A cysteine at the end of a short helix lay in the middle of this site, on a bacterial protein of the C_GCAxxG_C_C family. The binder was a 124-residue nanobody. All the structures and binding effects below came from computation, and none was measured.

Target sequence: MERREFLKSCSAGLALGAGALAANGVARAAEGKPELDADKLAKSAYEHFIPGGLTCCESVALAGCEALGVKSDLIPDITLGLAGGVGLQGQTCGSLTGAALVLSLGVAAQEKDYATKKKRTLQATARVYKQFEEQFGATNCRQLCGLDLTTPEGMQKLMGGVKKDVCSKFVDAAARTMTKELVGFQSAGAA

Starting nanobody sequence: QVQLVESGGGSVQAGGSLRLSCAASGSTSSIELMAWFRQAPGKGREGVAVIGKKIYYADAVKGRFTISQDNAKNTLYLQMNSLKPEDTAMYYCAAFTVDAVRIAAFYSKVYDYWGQGTQVTVSS

A model of the two together, with the target as the first chain:
């Protein structure tokens, strides 16, 4: 009943129950690795975003979690507060915050050491953020979409075309850059 | 409550120059983004040049057109050099109260305020 004996039992039980390890979406080795494809994830995020009617953060988070095999009743709902650049305040684009959430889950699936997990997650997220900023010249929703989403006029413009014709490009780009990082996690874990 | 009035359009031969002006009046202190758009017959309205915190040009006009602004007079300009027949269009001045990156800045539905347009015709 000591902490060391519990950890040994936990490890042995997990090794005997390969299917049980897959239940939480953290058992990459037991399920085989999902094939991650930037075109497929970008298309999935777009389908959640435009025909699916979801926010940018929900759409990127769902696409990423589906590709990782992560299942949770909390997803995508935990992302809703990040919409419109955090509660419609025009700050960090939801496609970037959605990517950050997915990268966090992707690292956590393969890395149990807290210091290493934190470092890898922050570095991967920073690369996605910096590439997005370099590509588009800003990361905040207000400048990216040109709208004030706290106003009825801004929301009308968003739904009248800006979501589909402008914001969808940010969703696509973030999904692609996120996927590049996720592929790197699989390569590091394949050995 | 912003009014925009274009002027300076006309007919020129290919290789010629024109300078368009857009006089802004009303609540102009709230404007953070101004642009020139154009619409050729039978085509959609397309962005030409934008001025905000950064300046953007459409690829088709880069190096030939220059956007500038006289904030003391609330006037936007488009200097058009080396004009080509494909530059023939109705040119519109547009304004908005929020600065934006290139993709949004070239999307006409972002802008709230529009002028009536001024015709530019470039003959061969």

Numbering runs sequentially along each chain and follows no antibody scheme. The starting nanobody met the target through CDR3. Its residues F96 to A104 lay mostly along the target stretch from R142 to G146, which includes that cysteine, C145, with I103 reaching across to F136, V166, K169 and F170. Its residues Y107 to D112 mainly covered the target from K157 to V166. Every mutation below was made in the nanobody.

The first step combined K54L in CDR2 with Y107K in CDR3, and the modelled variant was seemingly a far weaker binder than the start. It had no reliable placement on the target. K54 had made no lasting contact, while Y107 had rested against the target's G161, V162, D165 and V166 and hydrogen-bonded to D165 and the G161 backbone. Lysine might pair with D165 but lacks the ring's broad surface, a plausible cost that could not be separated from K54L.

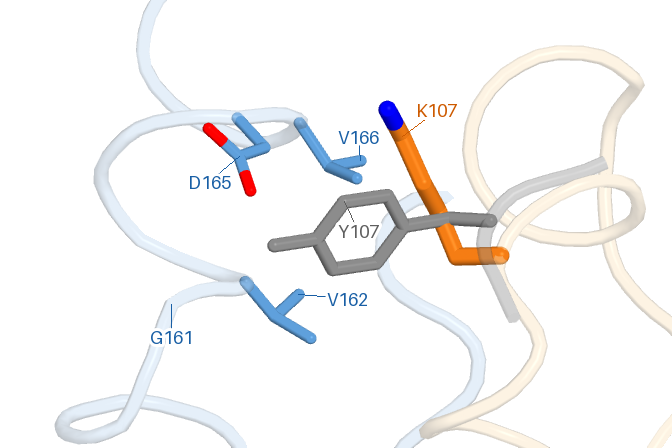
Y107K is shown by the target's G161, V162, D165 and V166, with the old side chain gray, the new one orange and target residues blue. Only one of the repeated predictions is pictured each time, with dashes for its possible hydrogen bonds; the description keeps to bonds found in a majority of the models.

Next came K54R with V101L, which, versus the best design so far, probably bound much more weakly. No dependable complex emerged. V101 had nestled among the target's F136, A138, Q143 and L144, with a backbone-to-backbone hydrogen bond to Q143. Leucine's extra reach may have pushed those backbones apart, although the K54 change could also have contributed.

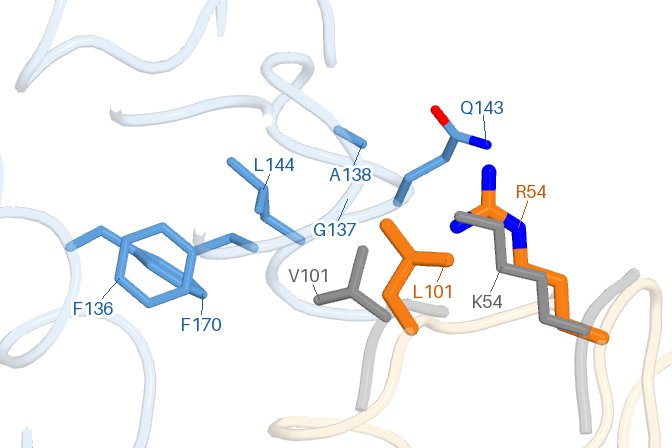
V101L and K54R are shown with the target's F136, A138, Q143 and L144.

For Y111F, in CDR3, our model suggested greatly hindered recognition of the target. The binding position became uncertain, though Y111 had only grazed the target's K157 and the mutation removed just a hydroxyl. The contacts did not explain this. Perhaps that polar group helped the loop hold its shape.

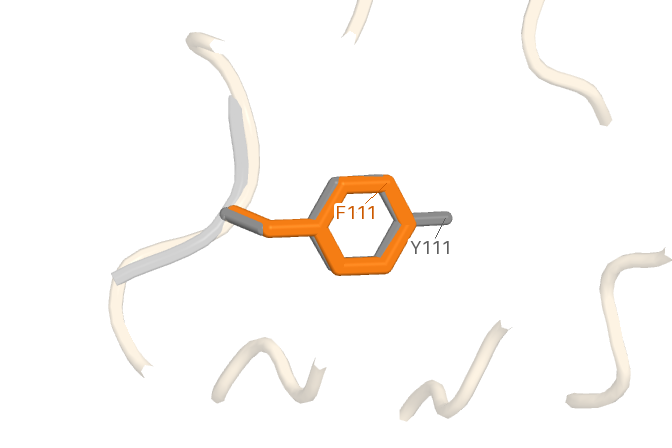
Y111F is laid onto the earlier design's pose, with no target residue near enough to draw.

The I103A and A104G variant, modelled with the target, appeared to be a far weaker binder. I103 had lain against the target's F136, V166, F170 and K169, and A104 against C145. Trimming both removed nonpolar surface, and glycine tends to loosen a loop. Either effect could explain why the variant found no settled position.

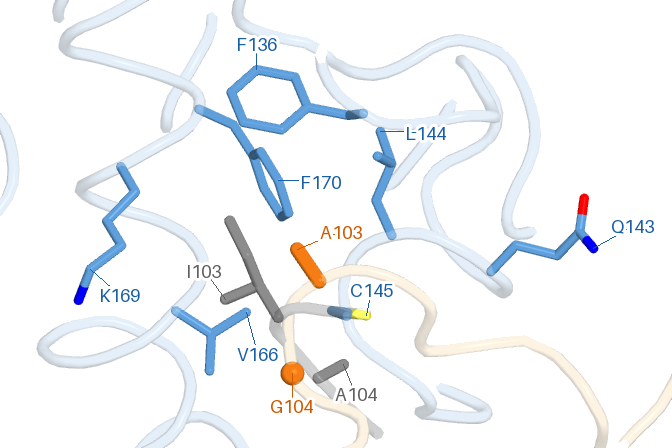
I103A and A104G are overlaid on the earlier pose near the target's F136, C145, V166 and F170.

V101T was then paired with Y111F, and the predicted binding fell far below that of the best design so far. Again the complex was poorly defined. Threonine keeps valine's shape but would bring a hydroxyl into the largely nonpolar spot by the target's F136 and L144. Since Y111F had done as badly alone, this said little about threonine.

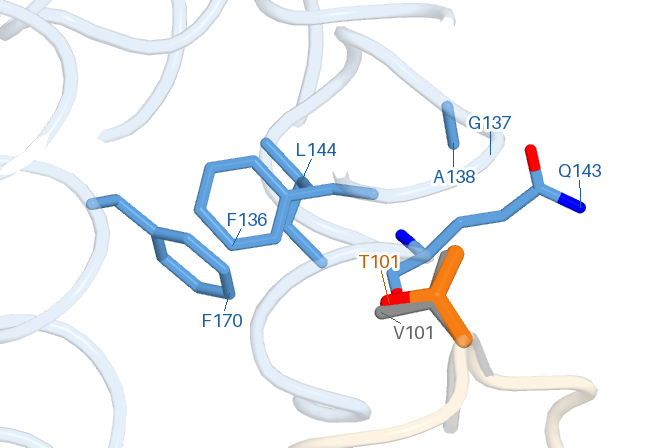
V101T is shown among the target's F136, A138, Q143 and L144.

With L33I, in CDR1, the model pointed to enhanced recognition, and this became the best design so far. Neither leucine nor isoleucine held a contact with the target. Elsewhere, the nanobody's V98 gained packing against the target's G146 while F96 lost it. The effect was presumably indirect, perhaps through the way CDR1 supported CDR3.

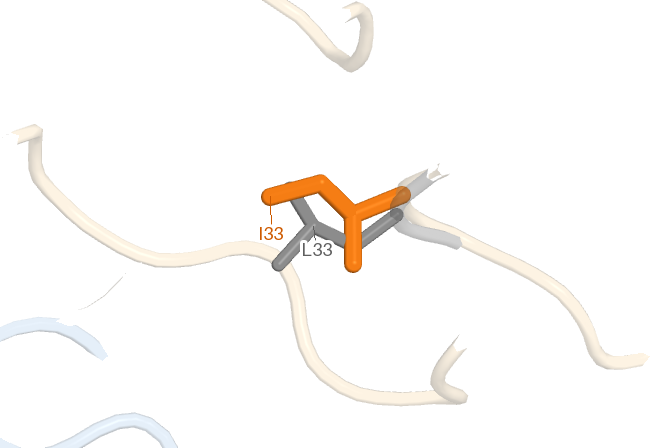
L33I is shown with no target residue close enough to appear.

On that background, the D99S and V110W variant looked like a much weaker binder when modelled. D99 had hydrogen-bonded to the target's Q143, and V110 had touched G146 while making a backbone hydrogen bond to K157. Glycine lets a partner approach closely, so tryptophan may have been too bulky there, and serine may have altered the Q143 bond. The variant docked too uncertainly to tell.

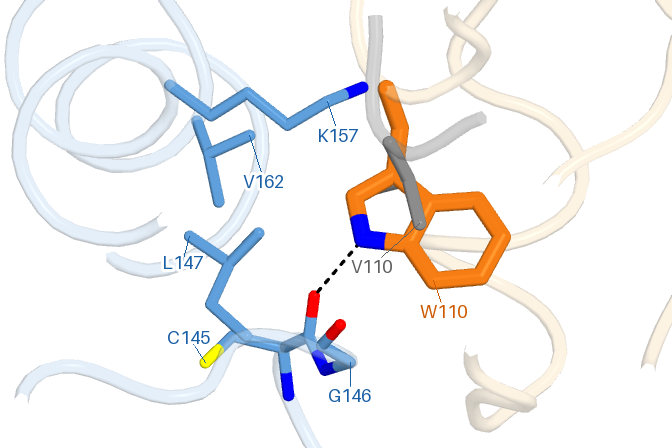
V110W is shown near the target's C145, G146, K157 and V162.

The following step tried Y107I with V110P, probably a far weaker binder than the best design so far. No trustworthy pose came out. Isoleucine could not replace the tyrosine side chain's hydrogen bond to the target's D165, and proline restricts the backbone just where V110 had bonded to K157. Either could have been responsible.

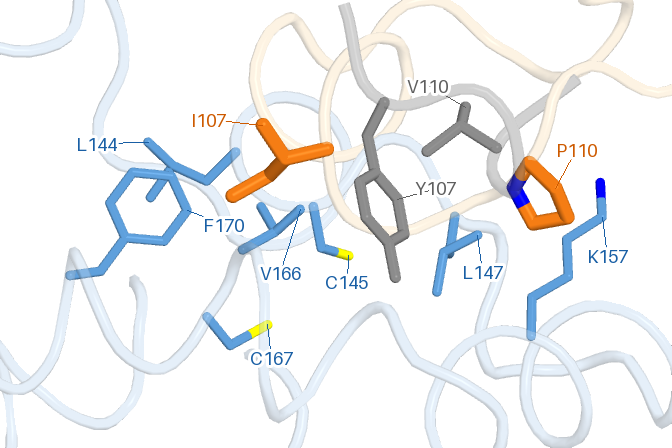
Y107I and V110P are laid onto the earlier pose with the target's C145, L147, K157 and V166.

For A104Y alone, the model indicated severely hindered recognition. The alanine methyl had sat directly on the target's C145, and with tyrosine the nanobody lost its defined placement. The simplest inference was that this spot had no room for an aromatic ring.

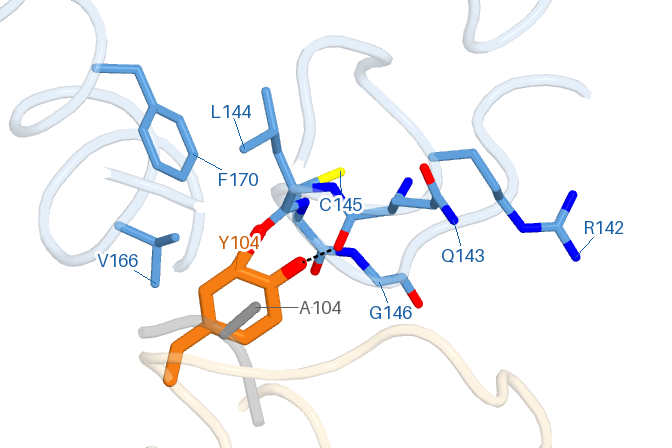
A104Y is shown by the target's L144, C145, G146 and V166.

The V98I and Y111W variant, modelled in complex, was seemingly a stronger binder, and both mutations were carried forward. V98 had packed against the target's R142 and G146. Isoleucine kept those and reached L147 and D148 too, so its extra carbon appeared to suit this loop. W111 only brushed K157, as tyrosine had, while V101 lost contact with the target's F136 and I103 with F170. Tryptophan keeps a hydrogen-bond donor that phenylalanine lacks, which might reconcile this with Y111F. The wider packing at 98 was the visible gain, but neither mutation was tested alone.

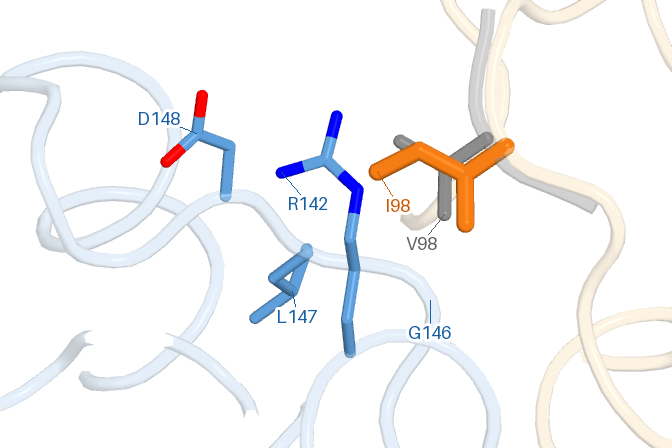
V98I is shown against the target's R142, G146, L147 and D148.

I98L together with Y107I probably bound far more weakly than this new best design. It gave no credible complex. Leucine branches farther from the backbone than isoleucine and may have fitted the target's R142 to D148 stretch less well. Y107I again removed the ring lying on V162 and V166 and its bond to D165, so the cause stayed ambiguous.

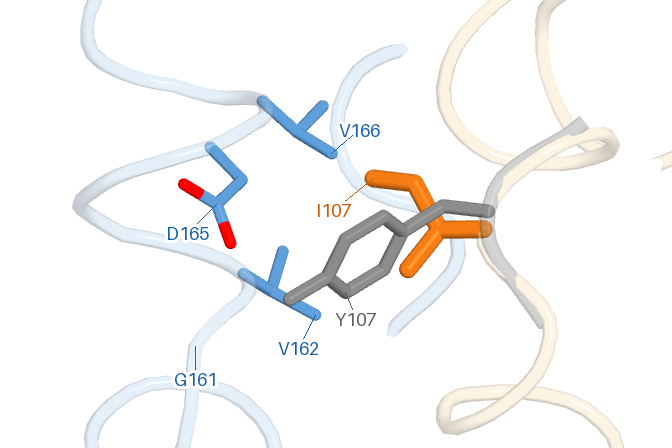
Y107I is overlaid on the earlier pose beside the target's G161, V162, D165 and V166.

With D99E and V101P, our model suggested that recognition suffered badly, and the pose was unresolved. Both original residues were by then making backbone hydrogen bonds to the target's Q143, with V101 also packed against A138, Q143 and L144. Glutamate could in principle keep a backbone bond. Proline has no amide hydrogen and constrains the chain, making it the likelier culprit, though an unproven one.

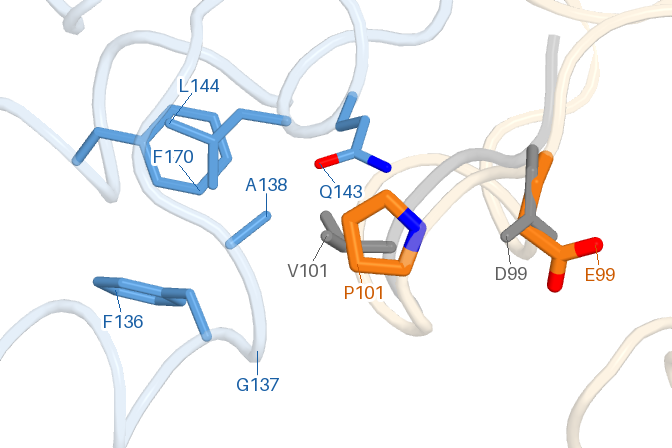
V101P and D99E are shown with the target's A138, Q143 and L144.

The modelled D112S variant was seemingly no different as a binder, and D112 was retained. Its salt bridge to the target's K157 became a hydrogen bond from serine. A neutral polar partner apparently served this lysine about as well as a charged one.

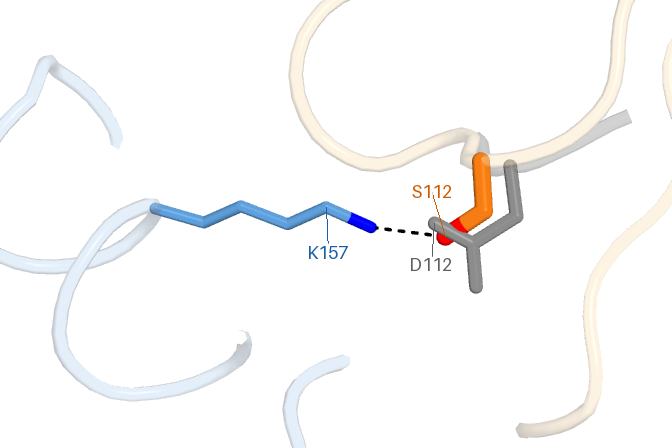
D112S is shown next to the target's K157.

T28I in CDR1 with F96L in CDR3 was probably a stronger binder than the best design so far, and took its place. Position 28 had no lasting target contact before or after. F96 had by then returned to the target's G146, which the smaller leucine only skimmed. Meanwhile V110 gained packing on the target's V162, and W111 gained a backbone hydrogen bond to K157. Losing the ring may have let CDR3 settle closer, but T28I could also have played a part.

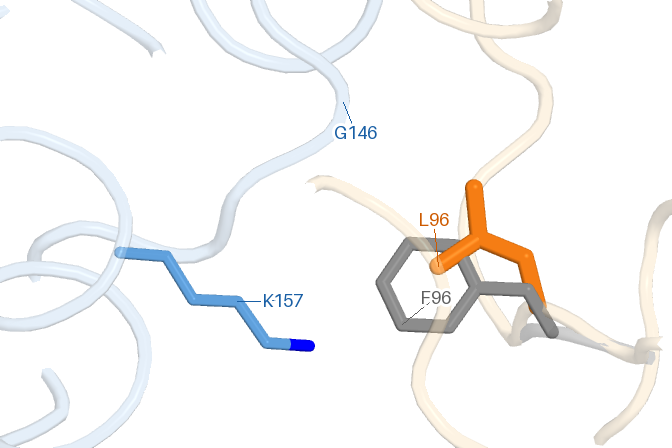
F96L is shown near the target's G146 and K157.

A104Y was tried again on this background, and the model once more predicted a large loss of recognition. Alanine had still been resting on the target's C145, and tyrosine left no convincing pose. The changes elsewhere had apparently opened no extra room.

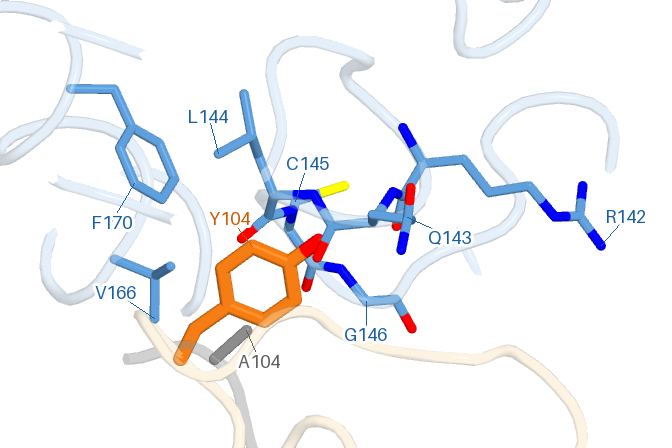
A104Y is laid onto the earlier pose near the target's L144, C145, G146 and V166.

The I103F and A104W variant, modelled with the target, seemed a far weaker binder and could not be placed with confidence. I103 had been packing against the target's F136, V166 and K169, and A104 against C145. Given the tyrosine results, tryptophan at 104 could well have been enough, leaving the effect of I103F unknown.

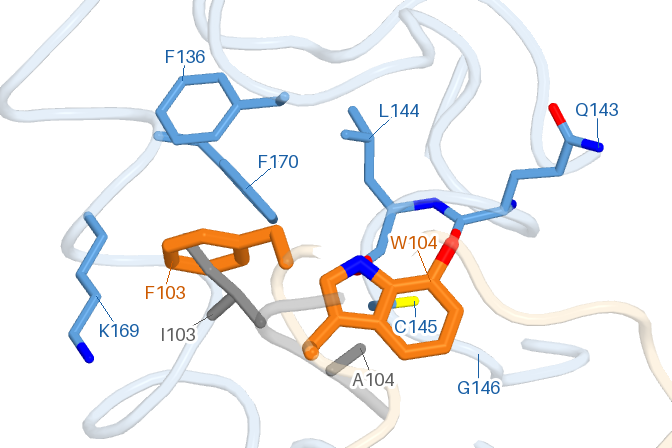
A104W and I103F are shown with the target's F136, C145, K169 and F170.

The best design overall carried T28I, L33I, F96L, V98I and Y111W. It had a confidently modelled interface and was predicted to bind far better than the start.

Final nanobody sequence: QVQLVESGGGSVQAGGSLRLSCAASGSISSIEIMAWFRQAPGKGREGVAVIGKKIYYADAVKGRFTISQDNAKNTLYLQMNSLKPEDTAMYYCAALTIDAVRIAAFYSKVWDYWGQGTQVTVSS

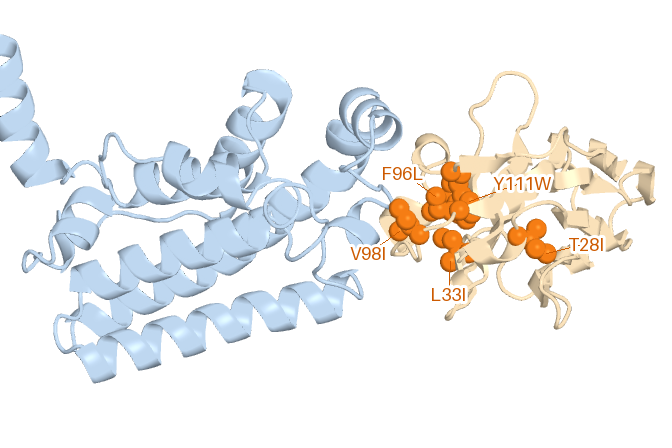
The final complex is shown with the target pale blue, the nanobody pale orange and the side chains that differ from the start as orange spheres.

For this target, the predictions favored a closely fitting, largely nonpolar CDR3 held by backbone hydrogen bonds to Q143, from the nanobody's D99 and V101, and to K157, from V110 and W111. They favored isoleucine at 98 along the target's G146 to D148 loop, valine at 101 against L144, isoleucine at 103 against F136 and V166, and valine at 110 between G146 and V162. Tyrosine at 107 supplied both a broad face and a hydrogen bond to D165. These positions were only changed in pairs, so their individual preferences remained tentative.

The clearest predicted preferences were for a small alanine at 104 over the target's C145, for isoleucine over leucine at 33, away from the interface, and for either aspartate or serine at 112 facing K157. The predictions argued against aromatic bulk at 104, phenylalanine at 111 and, less certainly, proline at 101 or 110, where the backbone itself met the target.